Biochemist: The target is a [ribosomal protein bS18]-alanine N-acetyltransferase from a Clostridiales bacterium: MIIREWKIADNEVIEALERECFKTPWTREMLDGSFTLNNFAGFIADENGSVAGYIGVIYDEWDGEILNVAVRESERKKGYGKALMQTALDFLKEKGKENVFLEVRRGNIVAQNLYFSLGFTKIGERKKYYENTEDAFVLGKKLR

The starting binder is a nanobody: EVQLVESGGGLVQAGGSLRLSCVASGITIKGDLMAWYRQPPGNERDWVATIRFERIRYADSVKGRFTVSRDNAKNTLYLQMNSLEPEDTATYYCWDISDKIWGQGTLVTVSS

Predicted complex (target, then binder):
């Protein structure tokens, strides 16, 4: 297992993984558009030349936000999710960020447990009036 | 049906002010992580400001001149831009990061 930098050339594979992993996947245009942002960074879990998972972050002067973290369903429970998260946390800490935040679906207990094990705590909720988006927990972790 | 529509851009002289609006339809923006970005001609999209709940952060280049606010009753995010300079010339984009939606952008041109 190697964690490497996410490059724009990976976006074909990542687009397919987004469709596999999420009900509302990022489009190819949004994935490519991330590389036009001056405050985006991403990482890939690489297993012998195959993309097993990815993570993307954005950051401002004070804080980071984890946008998506995903592991191919067939590659889960092999530590890729934890490795990707730790890499992103280390990157944000090296950038001097004070806090990191993420959103996780209320029903995604597996991901929540991983995040809690990494020291995230619930700091709020995002509630929706209709079923066009699921309610989400907002989790935070202090890096400094 | 789900969209963000920016408006309020235009031509303004240096030192002037503009207020940009980002109106959401098909989603509710209350509580969302949202951002303003701007893309100068031929350049990357530069982060301008981020809002999550009541917490607002600004890029150093705009601090003290730009103000973000959110009107939940109108389902609208605002960017008040004061003391505009030619370097602020860009297409300004609203991004609802929580719901993964970009607006189409609104062009701001600041002339000297």
């Amino acid at each position: 297992m190697i964690i490497r930098e996410w490059k724009i050339a990976d976006n074909e594979v990542i687009e397919a993984l987004e469709r596999e992993c999420f009900k509302t996947p990022w489009t190819r245009e949004m994935l490519d558009g991330s590389f036009t942002l001056n405050n985006f960074a991403g990482f890939i879990a690489d297993e012998n030349g195959s993309v097993a998972g990815y993570i993307g972050v954005i950051y401002d002067e004070w804080d980071g936000e984890i946008l998506n973290v995903a592991v191919r369903e067939s590659e889960r429970k092999k530590g890729y999710g934890k490795a990707l998260m730790q890499t992103a946390l280390d990157f944000l800490k090296e950038k001097g960020k004070e806090n990191v935040f993420l959103e996780v679906r209320r029903g995604n207990i597996v991901a929540q447990n991983l995040y809690f094990s990494l020291g995230f705590t619930k700091i709020g909720e995002r509630k929706k009036y209709y079923e066009n988006t699921e309610d989400a927990f907002v989790l935070g972790k202090k890096l400094r | 049906e789900v969209q963000l529509v920016e408006s309020g851009g235009g031509l303004v002289q240096a030192g002037g002010s503009l207020r940009l609006s980002c109106v959401a339809s098909g989603i509710t923006i209350k509580g969302d992580l949202m951002a303003w970005y701007r893309q100068p001609p031929g350049n990357e999209r530069d982060w301008v400001a981020t809002i999550r709940f009541e917490r607002i952060r600004y890029a150093d280049s705009v601090k003290g001149r730009f103000t973000v606010s959110r009107d939940n009753a109108k389902n609208t995010l605002y960017l008040q831009m004061n003391s505009l300079e030619p370097e602020d010339t860009a297409t300004y984009y609203c991004w609802d990061i929580s719901d993964k939606i970009w607006g189409q952008g609104t062009l701001v041109t600041v002339s000297s």

How does it sit?

Structural biologist: Numbering each chain sequentially, binder R52, R55 and R57 meet an acidic patch of target D63, E65 and E103. Binder D32 and D99 pair with target R126 and K128, W95 and K100 in CDR3 rest against target W26, and the framework covers target L37 to N39. These structures, and every gain, loss or tie, are computed estimates rather than measurements.

Biochemist: With that as the baseline, what does the binder mutant R57K + I97F do?

Structural biologist: R57 in CDR2 salt-bridges target D63, while I97 in CDR3 grazes target I58 and L67. The mutant comes out far behind in the prediction. No reliable pose emerges, so contacts cannot explain why.

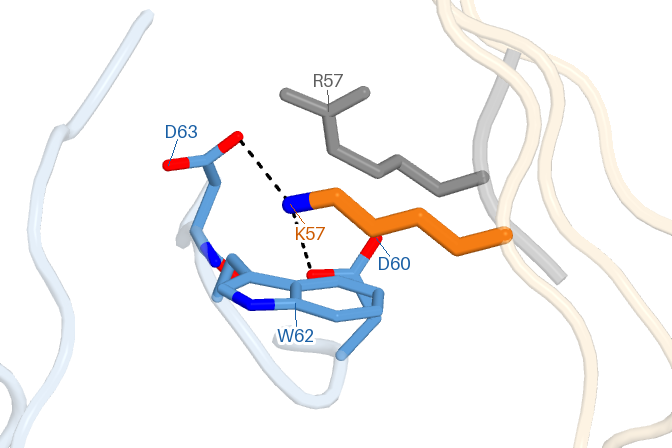
R57K near target D60, W62 and D63, with the old side chain gray, the new one orange and target residues blue. The close-ups each come from a single predicted structure, whose polar contacts are dashed; a bond that most other predictions lack is treated as absent in the text.

Biochemist: And T28I + R52Y + R55K + D99W?

Structural biologist: T28's backbone bonds to target K128, and the other three form salt bridges. The modelled interaction gets much weaker, with no settled pose. Removing charges from both charged patches may be responsible.

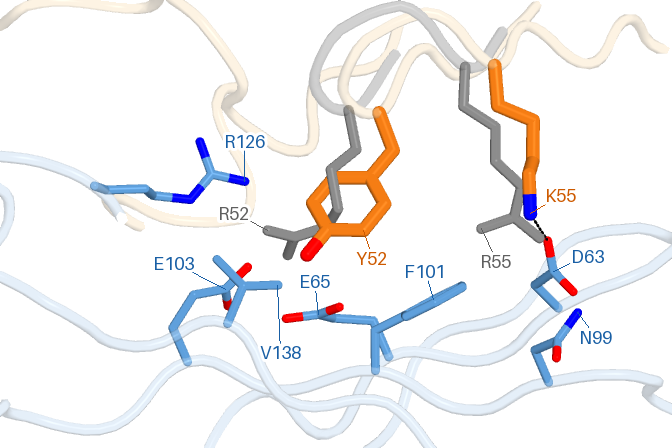
R52Y + R55K near target D63, E65, F101 and E103.

Biochemist: What about T28D + R52H + F53D + S98W?

Structural biologist: Besides those T28 and R52 contacts, F53 leans on target V138 and S98 hydrogen-bonds to target E103. This is expected to hurt badly. The placement is uncertain, but trading an arginine for added acids near an acidic surface seems unfavorable.

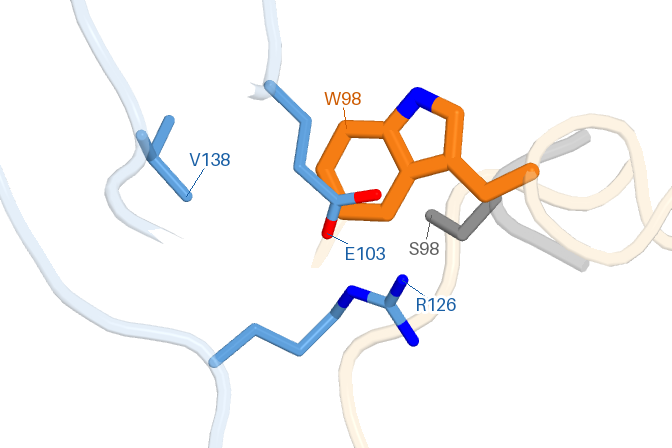
S98W near target E103, R126 and V138.

Biochemist: I27M + S98A?

Structural biologist: I27 in CDR1 has no lasting contact, while S98 has its bond to target E103. Predicted affinity falls sharply, leaving no dependable pose. The missing hydroxyl might matter, though the edits cannot be separated.

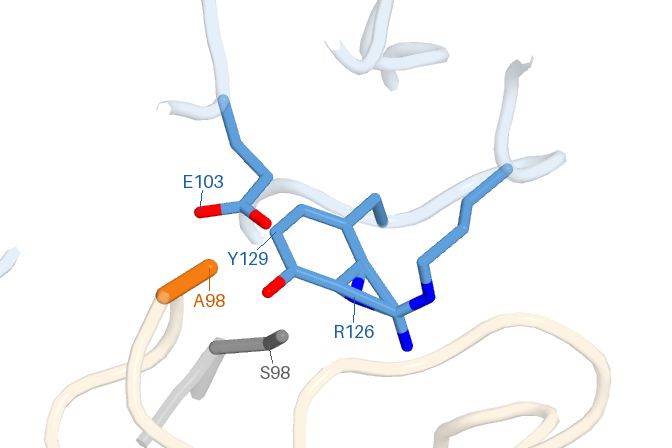
S98A near target E103, R126 and Y129.

Biochemist: How does D32W + K100Y fare?

Structural biologist: D32 pairs with target R126 and K128, and K100 lies against target W26 and M30. It lands far behind in the prediction, without a clear placement. Tryptophan cannot keep those salt bridges, which could contribute.

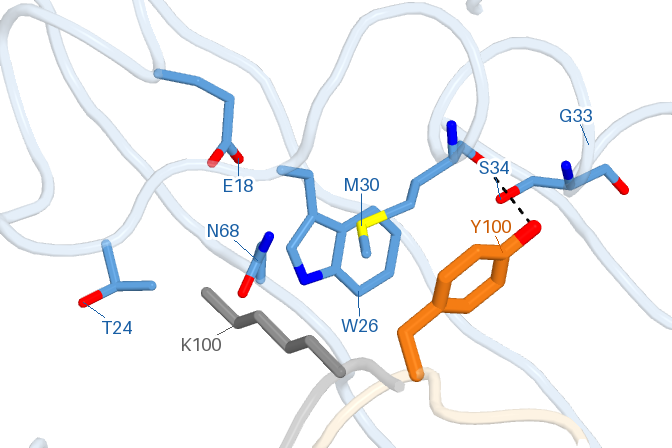
K100Y near target W26, M30 and S34.

Biochemist: T28W + I97K?

Structural biologist: T28 bonds to target K128, and I97 brushes target I58 and L67. The pair is expected to reduce affinity greatly. The pose is unresolved, but a charge beside those hydrophobic residues could be costly.

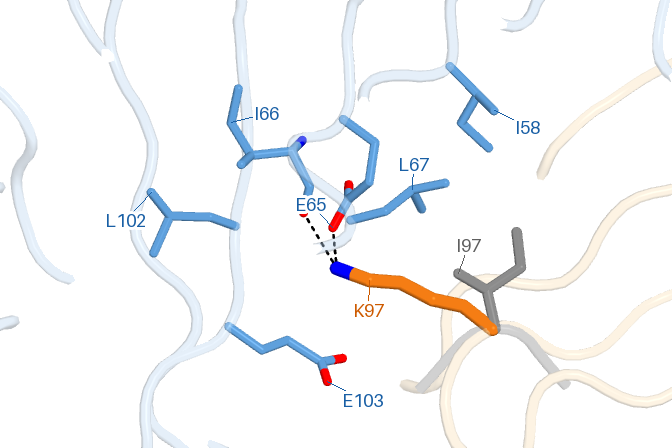
I97K near target I58, E65 and L67.

Biochemist: What happens with G31D + D32N?

Structural biologist: In CDR1, G31 just reaches target R126, and D32 bridges target R126 and K128. The modelled interaction gets stronger, making this the baseline. N32 hydrogen-bonds to target R126, D31 sits loosely nearby, and binder T28 loses its bond to target K128. Perhaps shifting the acid along keeps some attraction to the arginine while the amide supplies a direct bond.

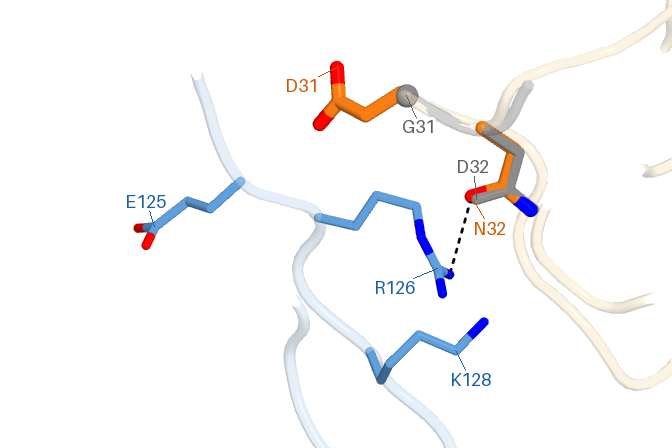
G31D + D32N near target E125, R126 and K128.

Biochemist: N32R + R52K?

Structural biologist: N32 bonds to target R126, and R52 pairs with target E65 and E103. This is expected to hurt severely, and no convincing pose remains. The new arginine may repel target R126, and lysine may fail to span both glutamates.

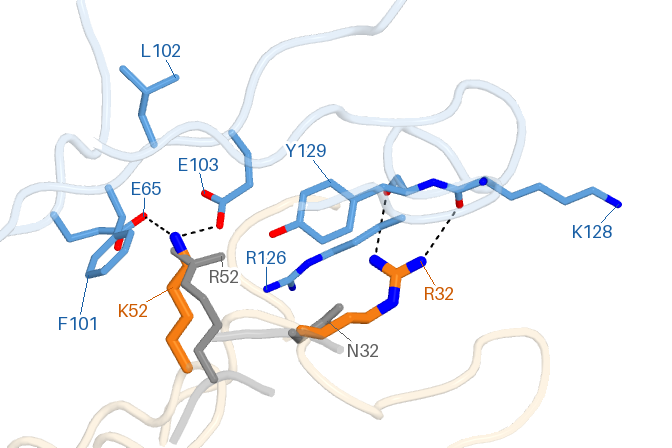
N32R + R52K near target E65, E103 and R126.

Biochemist: And N32S + D99E?

Structural biologist: Both old residues engage target R126, with D99 also reaching target K128. The prediction is about level, so the baseline stays. S32 only skims target R126, while E99 keeps that salt bridge alone, suggesting some tolerance here.

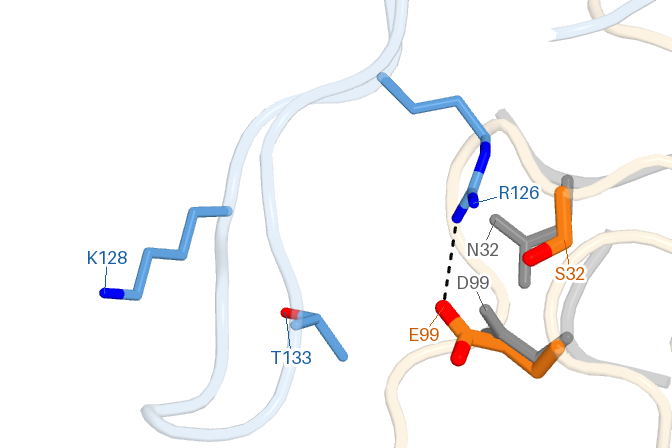
N32S + D99E near target R126 and K128.

Biochemist: What of R55W + Y58F + D99N + K100Y?

Structural biologist: R55 pairs with target D63, Y58 grazes target E61, D99 has its two salt bridges, and K100 touches target W26. The mutant comes out ahead in the prediction and becomes the baseline.

W55 covers target F101 and I123, F58's backbone bonds to target W62, and N99 makes little contact. Y100 rests on target W26 and M30, hydrogen-bonding to target S34 and the M30 backbone. Aromatic packing and new hydrogen bonds plausibly outweigh the lost salt bridges. This also casts suspicion on D32W, the earlier partner of K100Y, although the background differs.

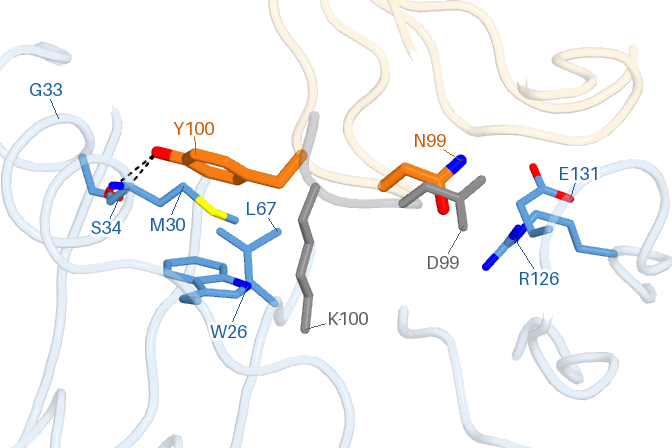
D99N + K100Y near target W26, M30, S34 and R126.

Biochemist: D31W + W95Q?

Structural biologist: D31 now lies against target R126, and W95 against target L37 and I58. The modelled interaction becomes far weaker, with no trustworthy pose. Losing an acid beside the arginine or a ring on hydrophobic surface could account for it.

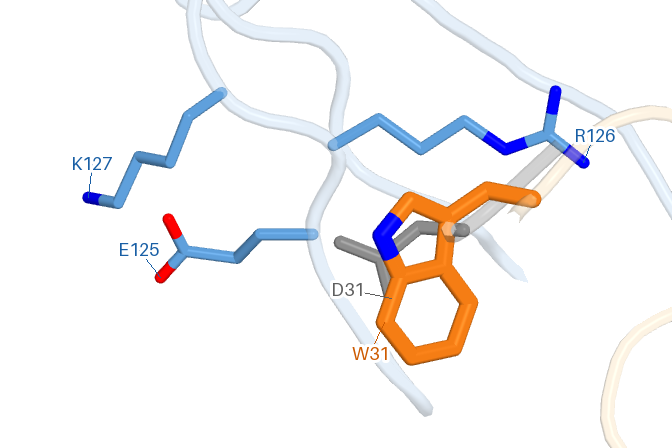
D31W near target E125, R126 and K127.

Biochemist: How about G26P + R52Y + N99F + Y100H?

Structural biologist: G26 and N99 hardly reach the target, R52 pairs with target E65, and Y100 bonds to target M30 and S34. These edits are expected to reduce affinity steeply. Without a clear pose, the lost arginine is only one suspect.

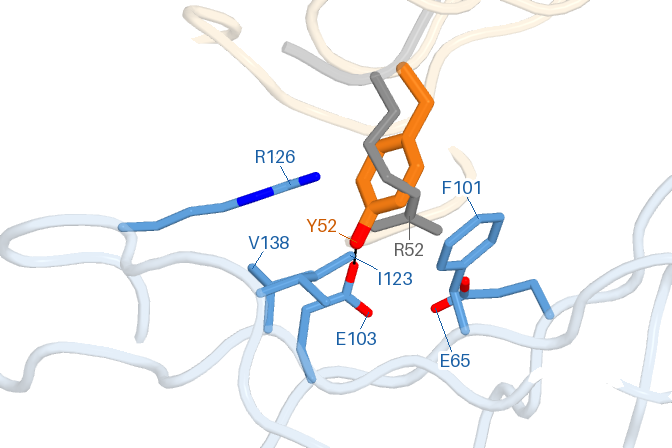
R52Y near target E65, F101 and V138.

Biochemist: T28I + Y100I?

Structural biologist: T28 now touches target Y129 and Y130, while Y100 both packs and hydrogen-bonds. The mutant falls far behind in the prediction. I28 makes no stable contact, and I100 still touches target W26 and M30 but loses the hydrogen bonds. Either loss could matter.

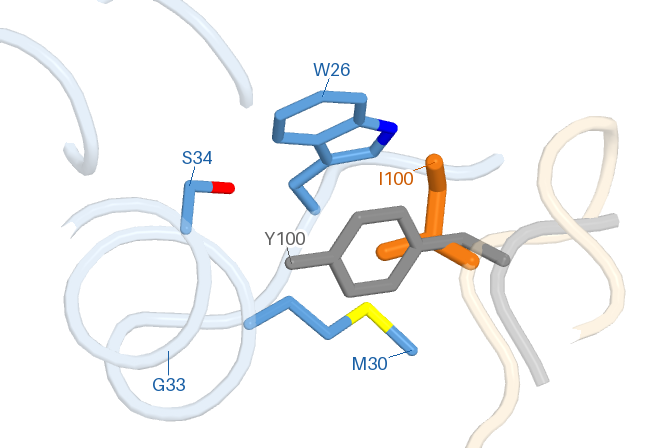
Y100I near target W26, M30 and S34.

Biochemist: L33A + S98N?

Structural biologist: L33 in CDR1 presses on target E65, and S98 bonds to target E103. The pair is expected to enhance affinity and becomes the baseline. A33 has no persistent contact, while N98 hydrogen-bonds to both glutamates. Trimming a greasy side chain beside target E65 may make room for a polar partner.

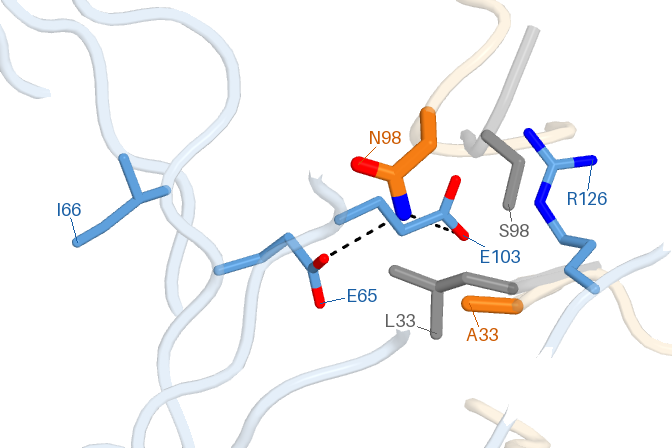
L33A + S98N near target E65 and E103.

Biochemist: What does D31G + N98S + N99D + Y100K do?

Structural biologist: D31 rests on target R126, which N99 brushes, and N98 and Y100 hold their hydrogen bonds. The modelled interaction gets weaker. D99 regains a salt bridge to target R126, but G31 scarcely touches it, S98 loses target E65, and K100 trades target M30 and S34 for L67. The restored bridge apparently cannot compensate.

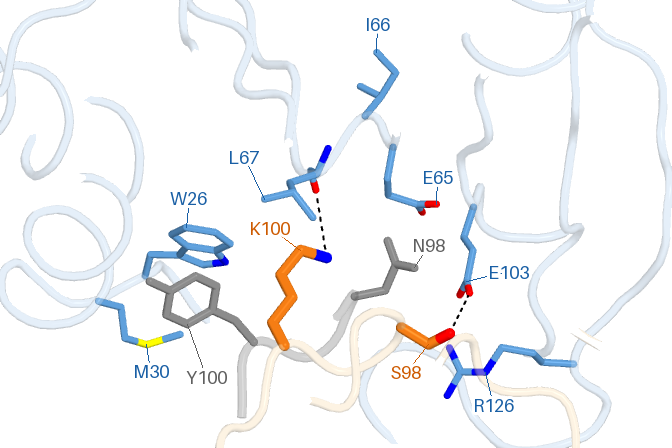
N98S + Y100K near target W26, E65, L67 and E103.

Biochemist: N98I + Y100P?

Structural biologist: N98 bonds to target E65 and E103, and Y100 to target M30 and S34. This is expected to hurt greatly. Both replacements still pack, and I98's backbone bonds to target W26, but the original hydrogen bonds vanish. These sites probably need polar groups as well as bulk.

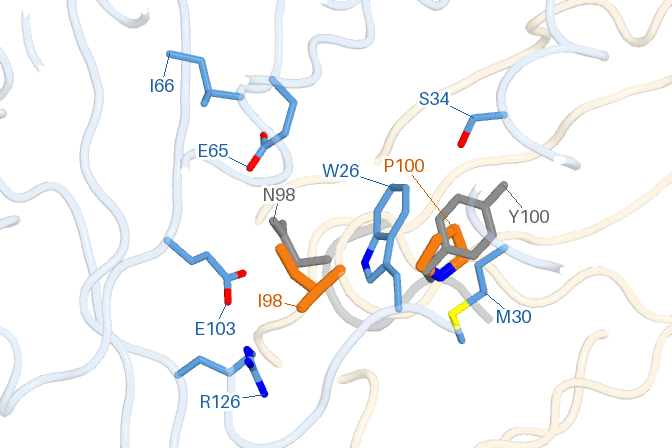
N98I + Y100P near target W26, S34, E65 and E103.

Biochemist: And N98S + N99D?

Structural biologist: N98 links the two target glutamates, and N99 skims target R126 and K128. The prediction is essentially unchanged, and the baseline stays. S98 keeps target E103, while D99 bridges both basic residues but approaches target E131, so gains and losses may cancel. That points to D31G, Y100K or both in the four-edit mutant containing this pair.

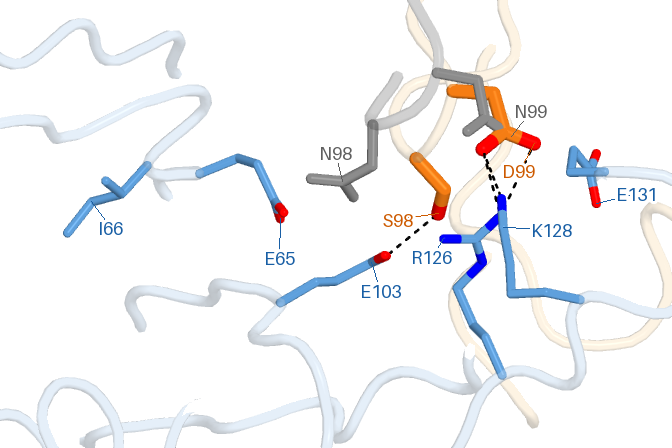
N98S + N99D near target E103, R126, K128 and E131.

Biochemist: N32S + R52K?

Structural biologist: N32 bonds to target R126, and R52 pairs with target E65 while touching target F101. The modelled interaction gets much weaker, with no credible pose. Since N32S was tolerated earlier, R52K is the likelier cause, suggesting that positive charge alone is insufficient.

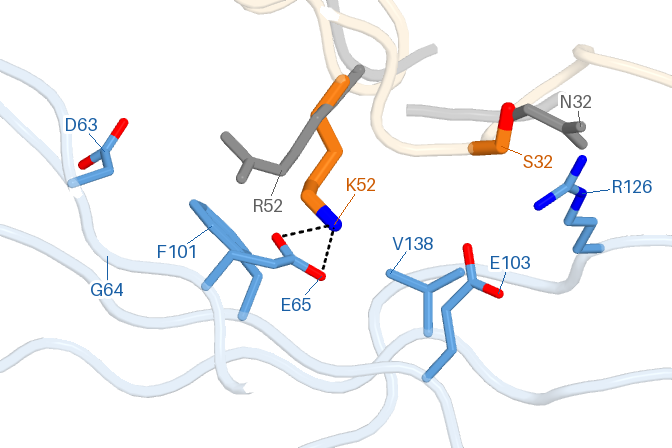
N32S + R52K near target E65, F101 and R126.

Biochemist: Which design is best overall?

Structural biologist: The one carrying G31D + D32N + L33A + R55W + Y58F + S98N + D99N + K100Y, which has a confidently modelled interface and comes out far ahead of the start in the prediction: EVQLVESGGGLVQAGGSLRLSCVASGITIKDNAMAWYRQPPGNERDWVATIRFEWIRFADSVKGRFTVSRDNAKNTLYLQMNSLEPEDTATYYCWDINNYIWGQGTLVTVSS

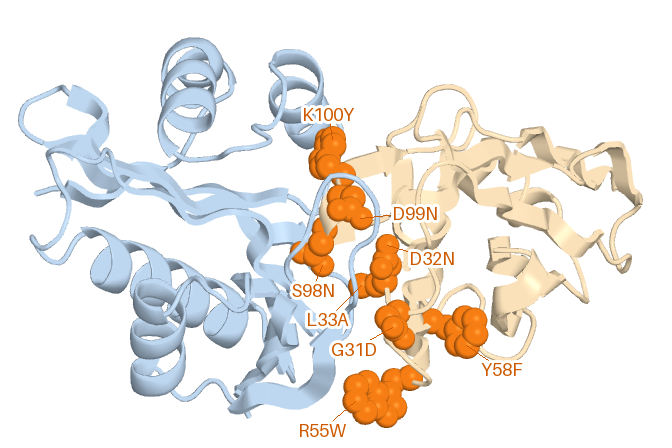
The final complex, target pale blue and binder pale orange, with changed side chains as orange spheres.

Biochemist: So what does this target want from a binder?

Structural biologist: The predictions favor arginine at binder position 52 against target E65, a small hydrogen-bonding residue at 98 facing target E103, and tyrosine at 100, whose ring and hydroxyl suit target W26, M30 and S34. They also favor binder D31 and a compact polar residue at 32 beside target R126, with binder W95 kept on target I58 and R57 on target D63. Binder position 99 accepts an acid or asparagine.

They disfavor replacing binder R52, even with lysine, removing polar groups at 98 or 100, and putting bulky residues at 31 or 32. Every mutant combines edits, so each of these preferences remains an inference.